Student: The target is an MSMEG_0570 family nitrogen starvation response protein from Streptomyces, possibly just one domain of it.

Target sequence: MPRLEDFMPEMYFHIRWPNGESQRCYSPSTVVEEYFAAGGTYALTDFVDRSRTALGIAGERVKQKFGFYCTGASDQLAQIERTAAAYTGVPGAQVTVEMLTGADGAVR

The starting design, a 72-residue minibinder: SSEEDAREIRRLFKRALREVKTVEDAKRYMEEIFRLMEEKGFSLYDEDNGDALSSMYHDILKKVKERREAAQ

A model of the two together, with the target as the first chain:
Amino acid sequence: MPRLEDFMPEMYFHIRWPNGESQRCYSPSTVVEEYFAAGGTYALTDFVDRSRTALGIAGERVKQKFGFYCTGASDQLAQIERTAAAYTGVPGAQVTVEMLTGADGAVR
Amino acid sequence: SSEEDAREIRRLFKRALREVKTVEDAKRYMEEIFRLMEEKGFSLYDEDNGDALSSMYHDILKKVKERREAAQ
């Protein structure tokens, strides 16, 4: 019988904000690997757009099939948007995605 | 698997959210959901089904944390 833990594809993207502070961001899905590269640096608005797309895809897939929304993904996106708002007036603000890790903390 | 089967899984998830109090409760609910998905023919190698399972566990664990903090 397959084990429950074998089917937990959640990931975390570890970012650094323009002020140097780091944050671990949750994703329910490995889709985030298609939108961020480890070591990648992104303009603030590009980072937010990529986050919205990646987190939105996972939530929409679950909603279509099972009829409920992923609150983790939507909460994470809201937090990203709130923090990003602090940098709206900062020319050239960038976010670095330092690494992606799986549910077990292993670097991908 | 079918729309009715998916609704059955959703109902069990919603029941878990209403009733869960401890991490032990969460694990028991997740095993029940996992087995129900298997019984109803939701392939666990389908990315959408894995995402749903992961999402449900995250939300249930978040509810445990919220209730534990509210009880303090």

How does it sit?

Tutor: Binder helix 1 lies against target F66 and F68, while helix 2 puts F34 against target P2, L4 and F7. Helix 3 makes the broadest contact: its acidic start faces target R61 and K65, its A52 meets target V62 and F66, and its D59 hydrogen-bonds to target T71 and G72. All structures and binding outcomes here are predicted, not measured.

Student: What does the binder swap Y57R do?

Tutor: Predicted binding is essentially unchanged. Arginine keeps tyrosine's contact with target M8 and adds a salt bridge to target E10, with no evident benefit. The starting design remains the current lead.

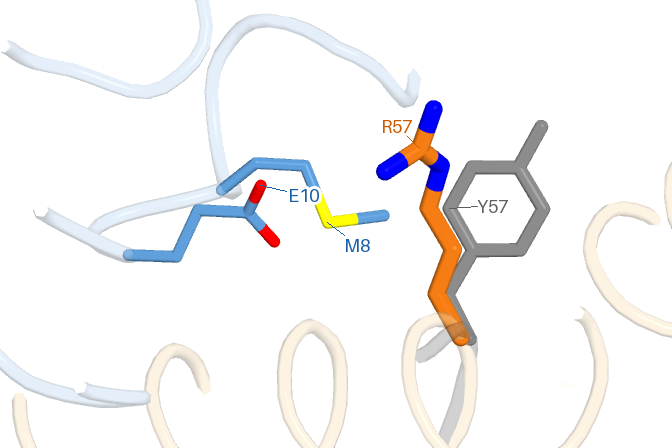
Y57R beside target M8 and E10, with the old side chain gray, the new one orange and target residues blue. Dashes in these pictures mark polar contacts in a single prediction; the text counts only contacts that most of the models share.

Student: And D48S?

Tutor: The modelled interaction gets stronger, making this the current lead. Serine trades aspartate's salt bridge with target R61 for a hydrogen bond to target K65. Binder D51 now pairs with R61, which may make the trade profitable.

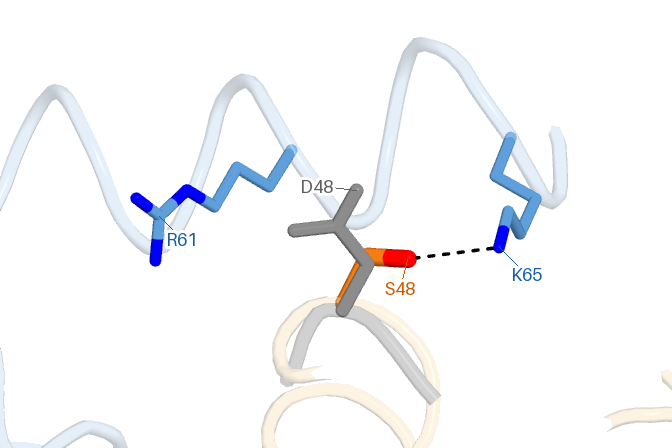
D48S with target R61 and K65.

Student: What about D59V?

Tutor: It is a far poorer predicted binder. Aspartate hydrogen-bonds to the target's T71 side chain and the backbone of T71 and G72. Valine's side chain cannot, and only grazes T71, suggesting that this site needs a polar partner.

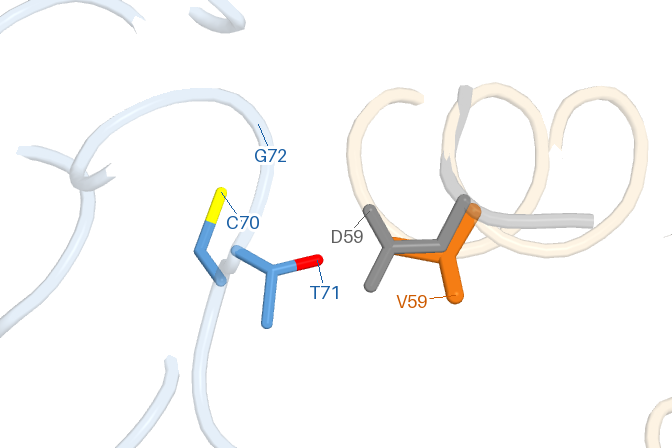
D59V with target C70, T71 and G72.

Student: How does E47V+D51A fare?

Tutor: Predicted binding is sharply reduced. Both helix 3 salt bridges to target R61 disappear, along with D51's hydrogen bond to target S29. Valine only brushes the target, and alanine rests on target P28. Stripping R61 of both acidic partners is a plausible cause.

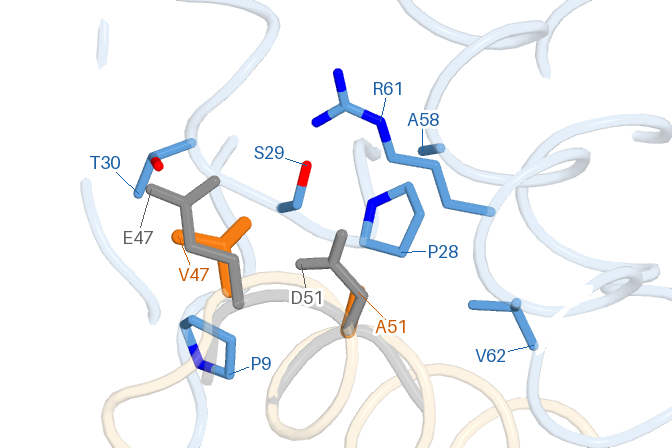
E47V+D51A with target residues including P28, S29 and R61.

Student: And F13R+E31M+D59Y?

Tutor: This candidate is inferior by the score. Binder R13 keeps contact with target F68 but not C70, while M31 replaces a repulsion from target E5 with packing on target M1 and F7. Tyrosine loses the hydrogen bonds at binder position 59, which may outweigh that relief, though the effects are entangled.

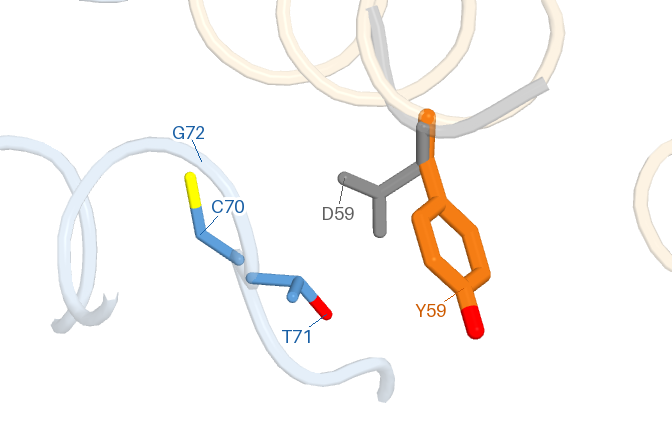
D59Y with target C70, T71 and G72.

Student: What happens with R10L+S54M?

Tutor: The modelled interaction gets much weaker. Leucine still touches target F68, and methionine spreads over target M8, P9 and E10. However, the old hydrogen bonds to the target backbone, from R10 to F66 and from S54 to P28, are gone. Greasy contact apparently does not replace them.

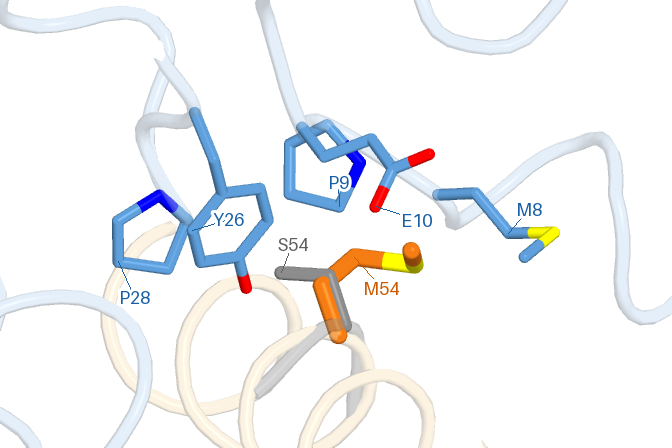
S54M with target M8, P9, E10, Y26 and P28.

Student: And A6G+D59F?

Tutor: That pair is expected to hurt badly. No reliable bound arrangement emerges, so the new contacts are unknown. Glycine removes the methyl group that meets target F66, and phenylalanine cannot reproduce aspartate's hydrogen bonds. Either could matter.

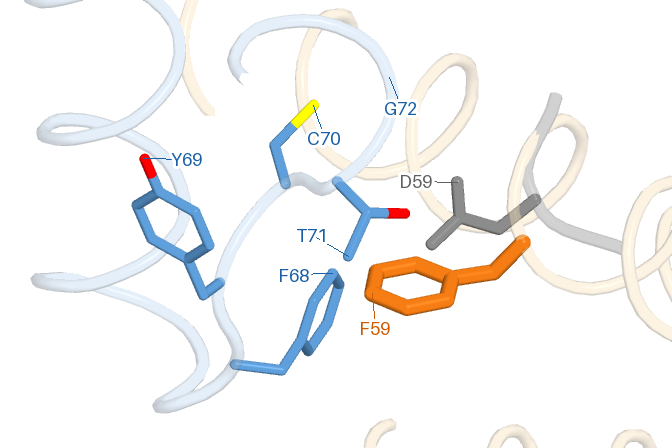
D59F with the target stretch from F68 to G72.

Student: What of Y45I+A52W+S55W?

Tutor: It is far inferior by the score, and its placement is uncertain too. In the current lead, these positions touch target F7, V62 with F66, and C70, respectively. Two tryptophans may be too bulky where helix 3 presents small side chains.

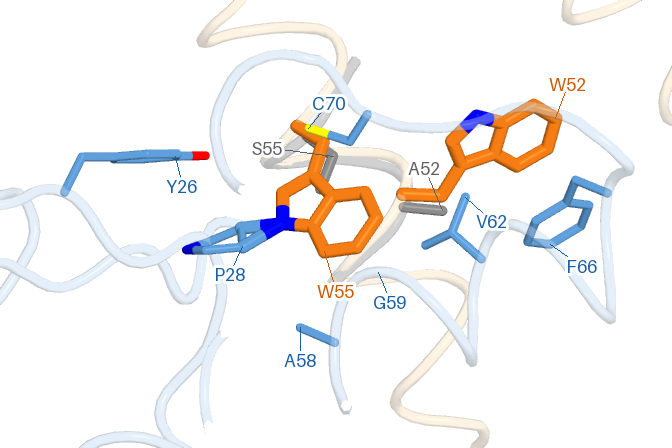
A52W+S55W with target residues including V62, F66 and C70.

Student: How about E47P+D59Q?

Tutor: Predicted binding is improved, and both swaps join D48S in the current lead. Proline, often tolerated at the start of a helix, rests against target R61 in place of the salt bridge. The longer glutamine keeps a hydrogen bond to target T71 and bonds to the backbone of target Y69 instead of T71 and G72. Either swap could supply the gain.

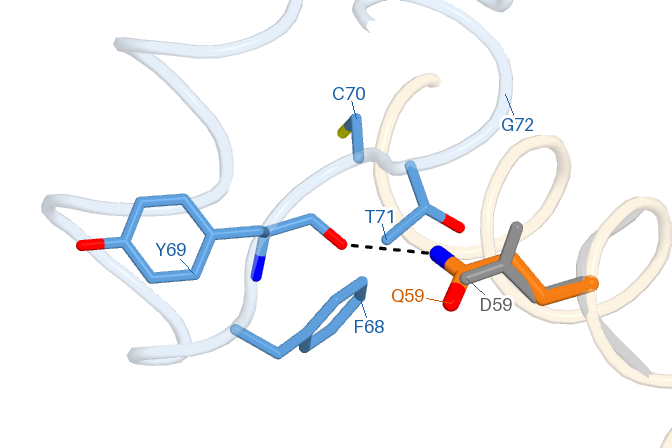
D59Q with the target stretch from F68 to G72.

Student: What does A52G do?

Tutor: It makes a poorer predicted binder. Alanine's methyl group nestles among target V62, F66 and F68, which glycine hardly reaches. Lost packing probably contributes, as may glycine's tendency to loosen helices.

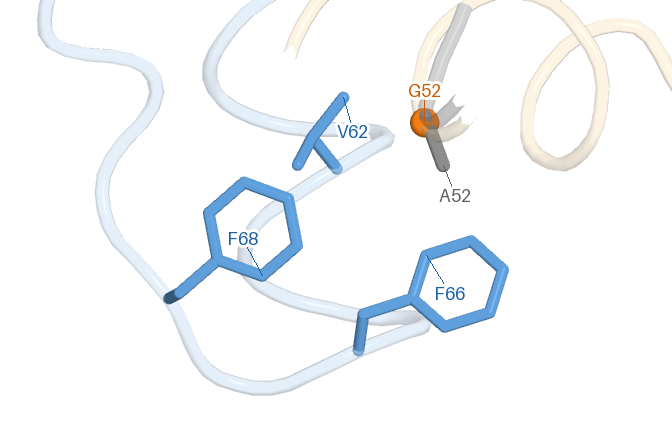
A52G with target V62, F66 and F68.

Student: And F34M+M37R+M56Y?

Tutor: Predicted binding is greatly reduced. Binder M34 keeps target L4 and F7 but gives up P2 and R3, while Y56 still meets target F68. Arginine brings a charge against target F66, which also loses binder A6 and I9. Together, the swaps seem to erode both hydrophobic patches.

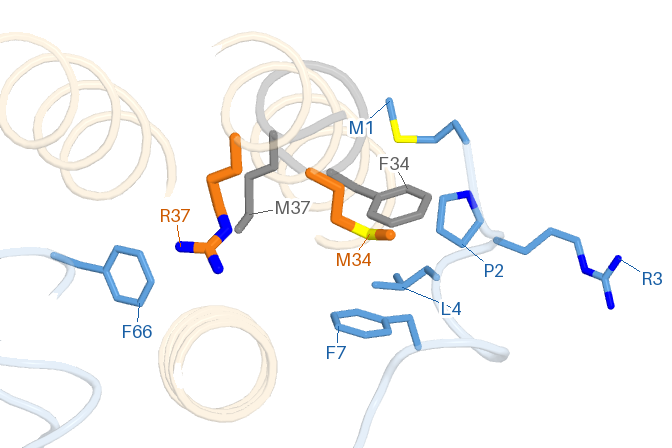
F34M+M37R with target residues including P2, R3, L4, F7 and F66.

Student: What about R10K+E31I+Q59R?

Tutor: The modelled interaction gets weaker. Lysine moves a backbone hydrogen bond from target F66 to G67, and isoleucine touches target M1 instead of L4. Binder R59 retains the bond to target Y69 but loses the one to T71. That loss fits the earlier pattern, although it is not isolated here.

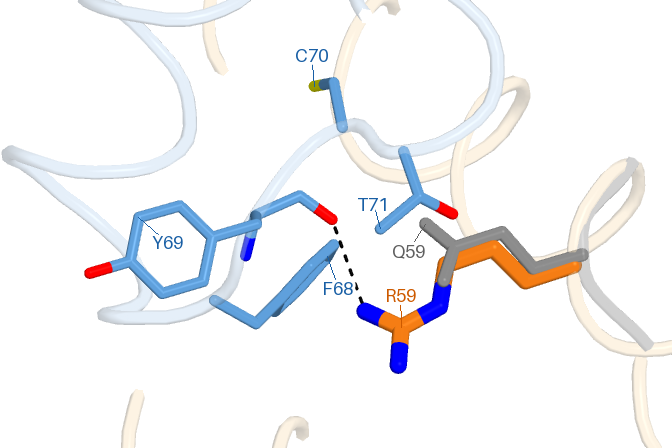
Q59R with target F68, Y69, C70 and T71.

Student: And R10E+E38S+N49Y?

Tutor: This is a much poorer predicted binder, with no trustworthy pose to inspect. In the current lead, R10 hydrogen-bonds to the backbone of target F66, N49 bonds to target K65, and E38 skims target P2. Glutamate cannot donate arginine's hydrogen bond, which is one possible cause.

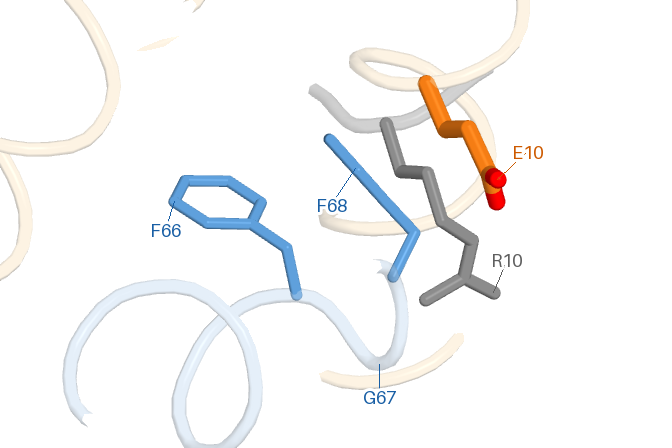
R10E with target F66, G67 and F68.

Student: How does G50L+D51V do?

Tutor: It is expected to hurt a great deal. Leucine packs against target F7 and P9, which glycine scarcely touches, and valine meets target P28, A58 and V62. Yet binder D51's links to target S29 and R61 vanish again, hinting that they matter more than added packing.

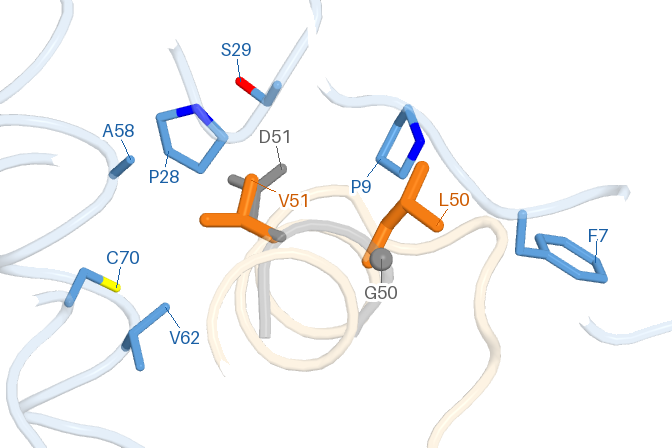
G50L+D51V with target residues including F7, P9, P28 and S29.

Student: And F42W+H58K?

Tutor: By the score, it is far inferior. Tryptophan in the binder's loop still meets target K65 and F66, and lysine still meets target Y26. Binder S48 loses its hydrogen bond to K65, and binder S54 its contact with target E10, but these changes hardly explain so large a drop.

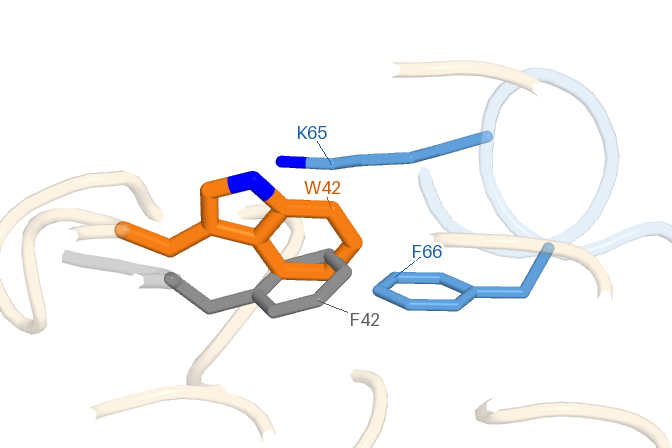
F42W with target K65 and F66.

Student: What comes of F13A+A52I?

Tutor: The modelled interaction becomes far weaker, and the binder cannot be placed with confidence. One swap removes a ring that lies against target F68. The other puts a branched side chain where alanine fits among target V62, F66 and F68. A gap, crowding or both could be responsible.

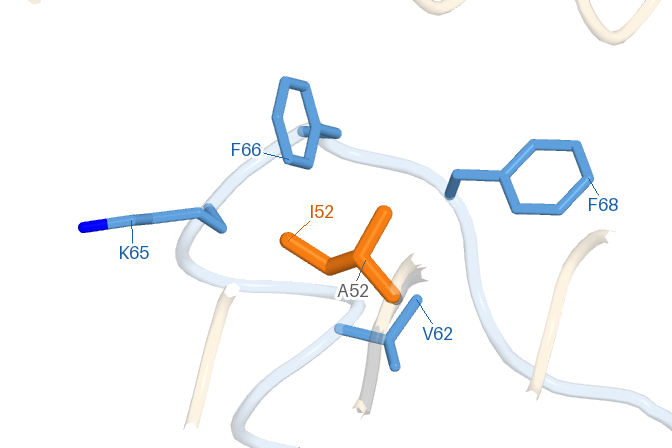
A52I with target V62, K65, F66 and F68.

Student: And F42M?

Tutor: Predicted binding is about the same, so the current lead keeps F42. Methionine holds on to target F66 while letting go of K65, suggesting that a flexible hydrophobic side chain can stand in for this ring.

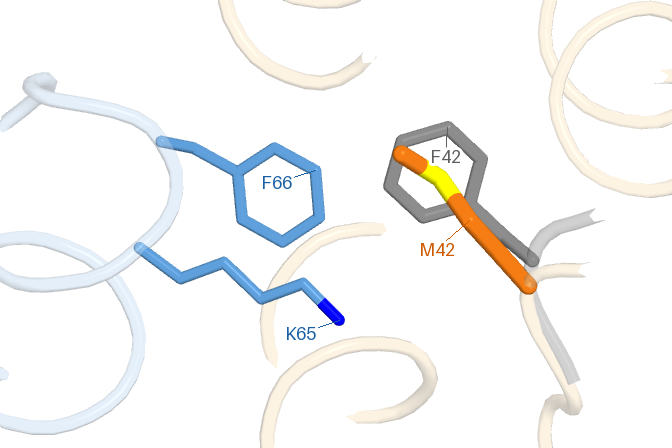
F42M with target K65 and F66.

Student: What about A52G+Q59I?

Tutor: Predicted binding is steeply reduced. Glycine again leaves target V62, F66 and F68 almost untouched. Isoleucine leans on F68 but forfeits glutamine's hydrogen bonds to target Y69 and T71. Since A52G alone costs less, Q59I appears to add harm.

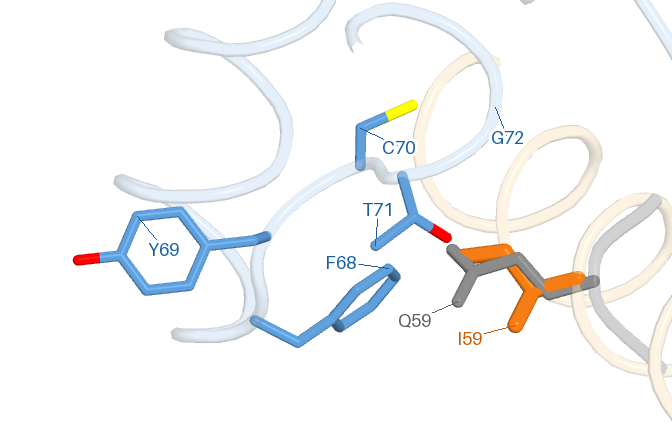
Q59I with the target stretch from F68 to G72.

Student: And I9V+E38I+N49V?

Tutor: This candidate is a better predicted binder and becomes the current lead. Binder V9 still touches target F66, and I38, like the glutamate before it, only grazes target P2. Binder V49 exchanges a hydrogen bond to target K65 for packing on F66, while binder S48 now packs against K65 instead of bonding to it. Fuller cover of F66 may be the benefit, but no swap is tested alone.

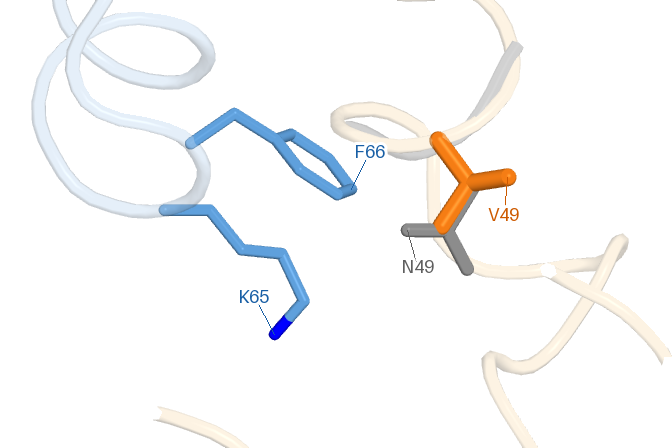
N49V with target K65 and F66.

Student: Which design comes out best overall?

Tutor: That one, carrying I9V+E38I+E47P+D48S+N49V+D59Q. It is a far better predicted binder than the start, with a confidently modelled interface.

Its sequence: SSEEDAREVRRLFKRALREVKTVEDAKRYMEEIFRLMIEKGFSLYDPSVGDALSSMYHQILKKVKERREAAQ

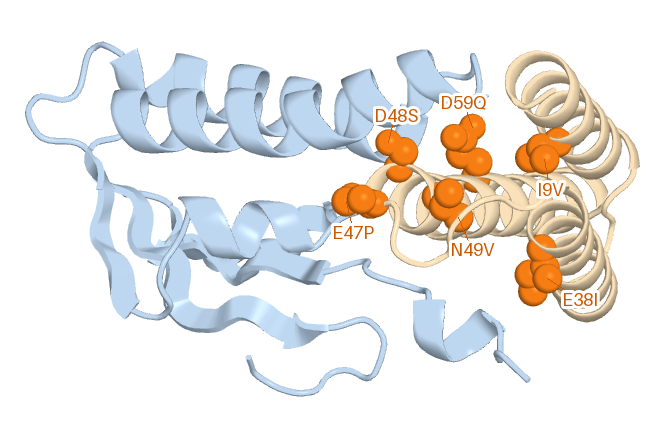
The final complex, with the target pale blue, the binder pale orange and side chains that differ from the start as orange spheres.

Student: So what does this target want from a binder?

Tutor: The predictions favor close hydrophobic cover of target F66 and F68, supplied here by binder A6, V9, F13, M37, F42, V49, A52 and M56. Alanine suits position 52 best among the residues tried, while position 42 accepts phenylalanine or methionine. Binder F34 covers a second patch around target L4 and F7.

Around that packing, they favor specific polar partners. Binder position 59 needs a side chain that hydrogen-bonds to target T71, such as glutamine or aspartate, and serine is preferred to aspartate at 48. Binder D51, facing target S29 and R61, also looks worth keeping, as do binder R10 and S54, which bond to the target backbone, though that evidence comes from combined swaps.

The predictions argue against glycine at binder position 52, probably against bulk there too, and against hydrophobic replacements at 59 and probably 51, even where they offer new packing.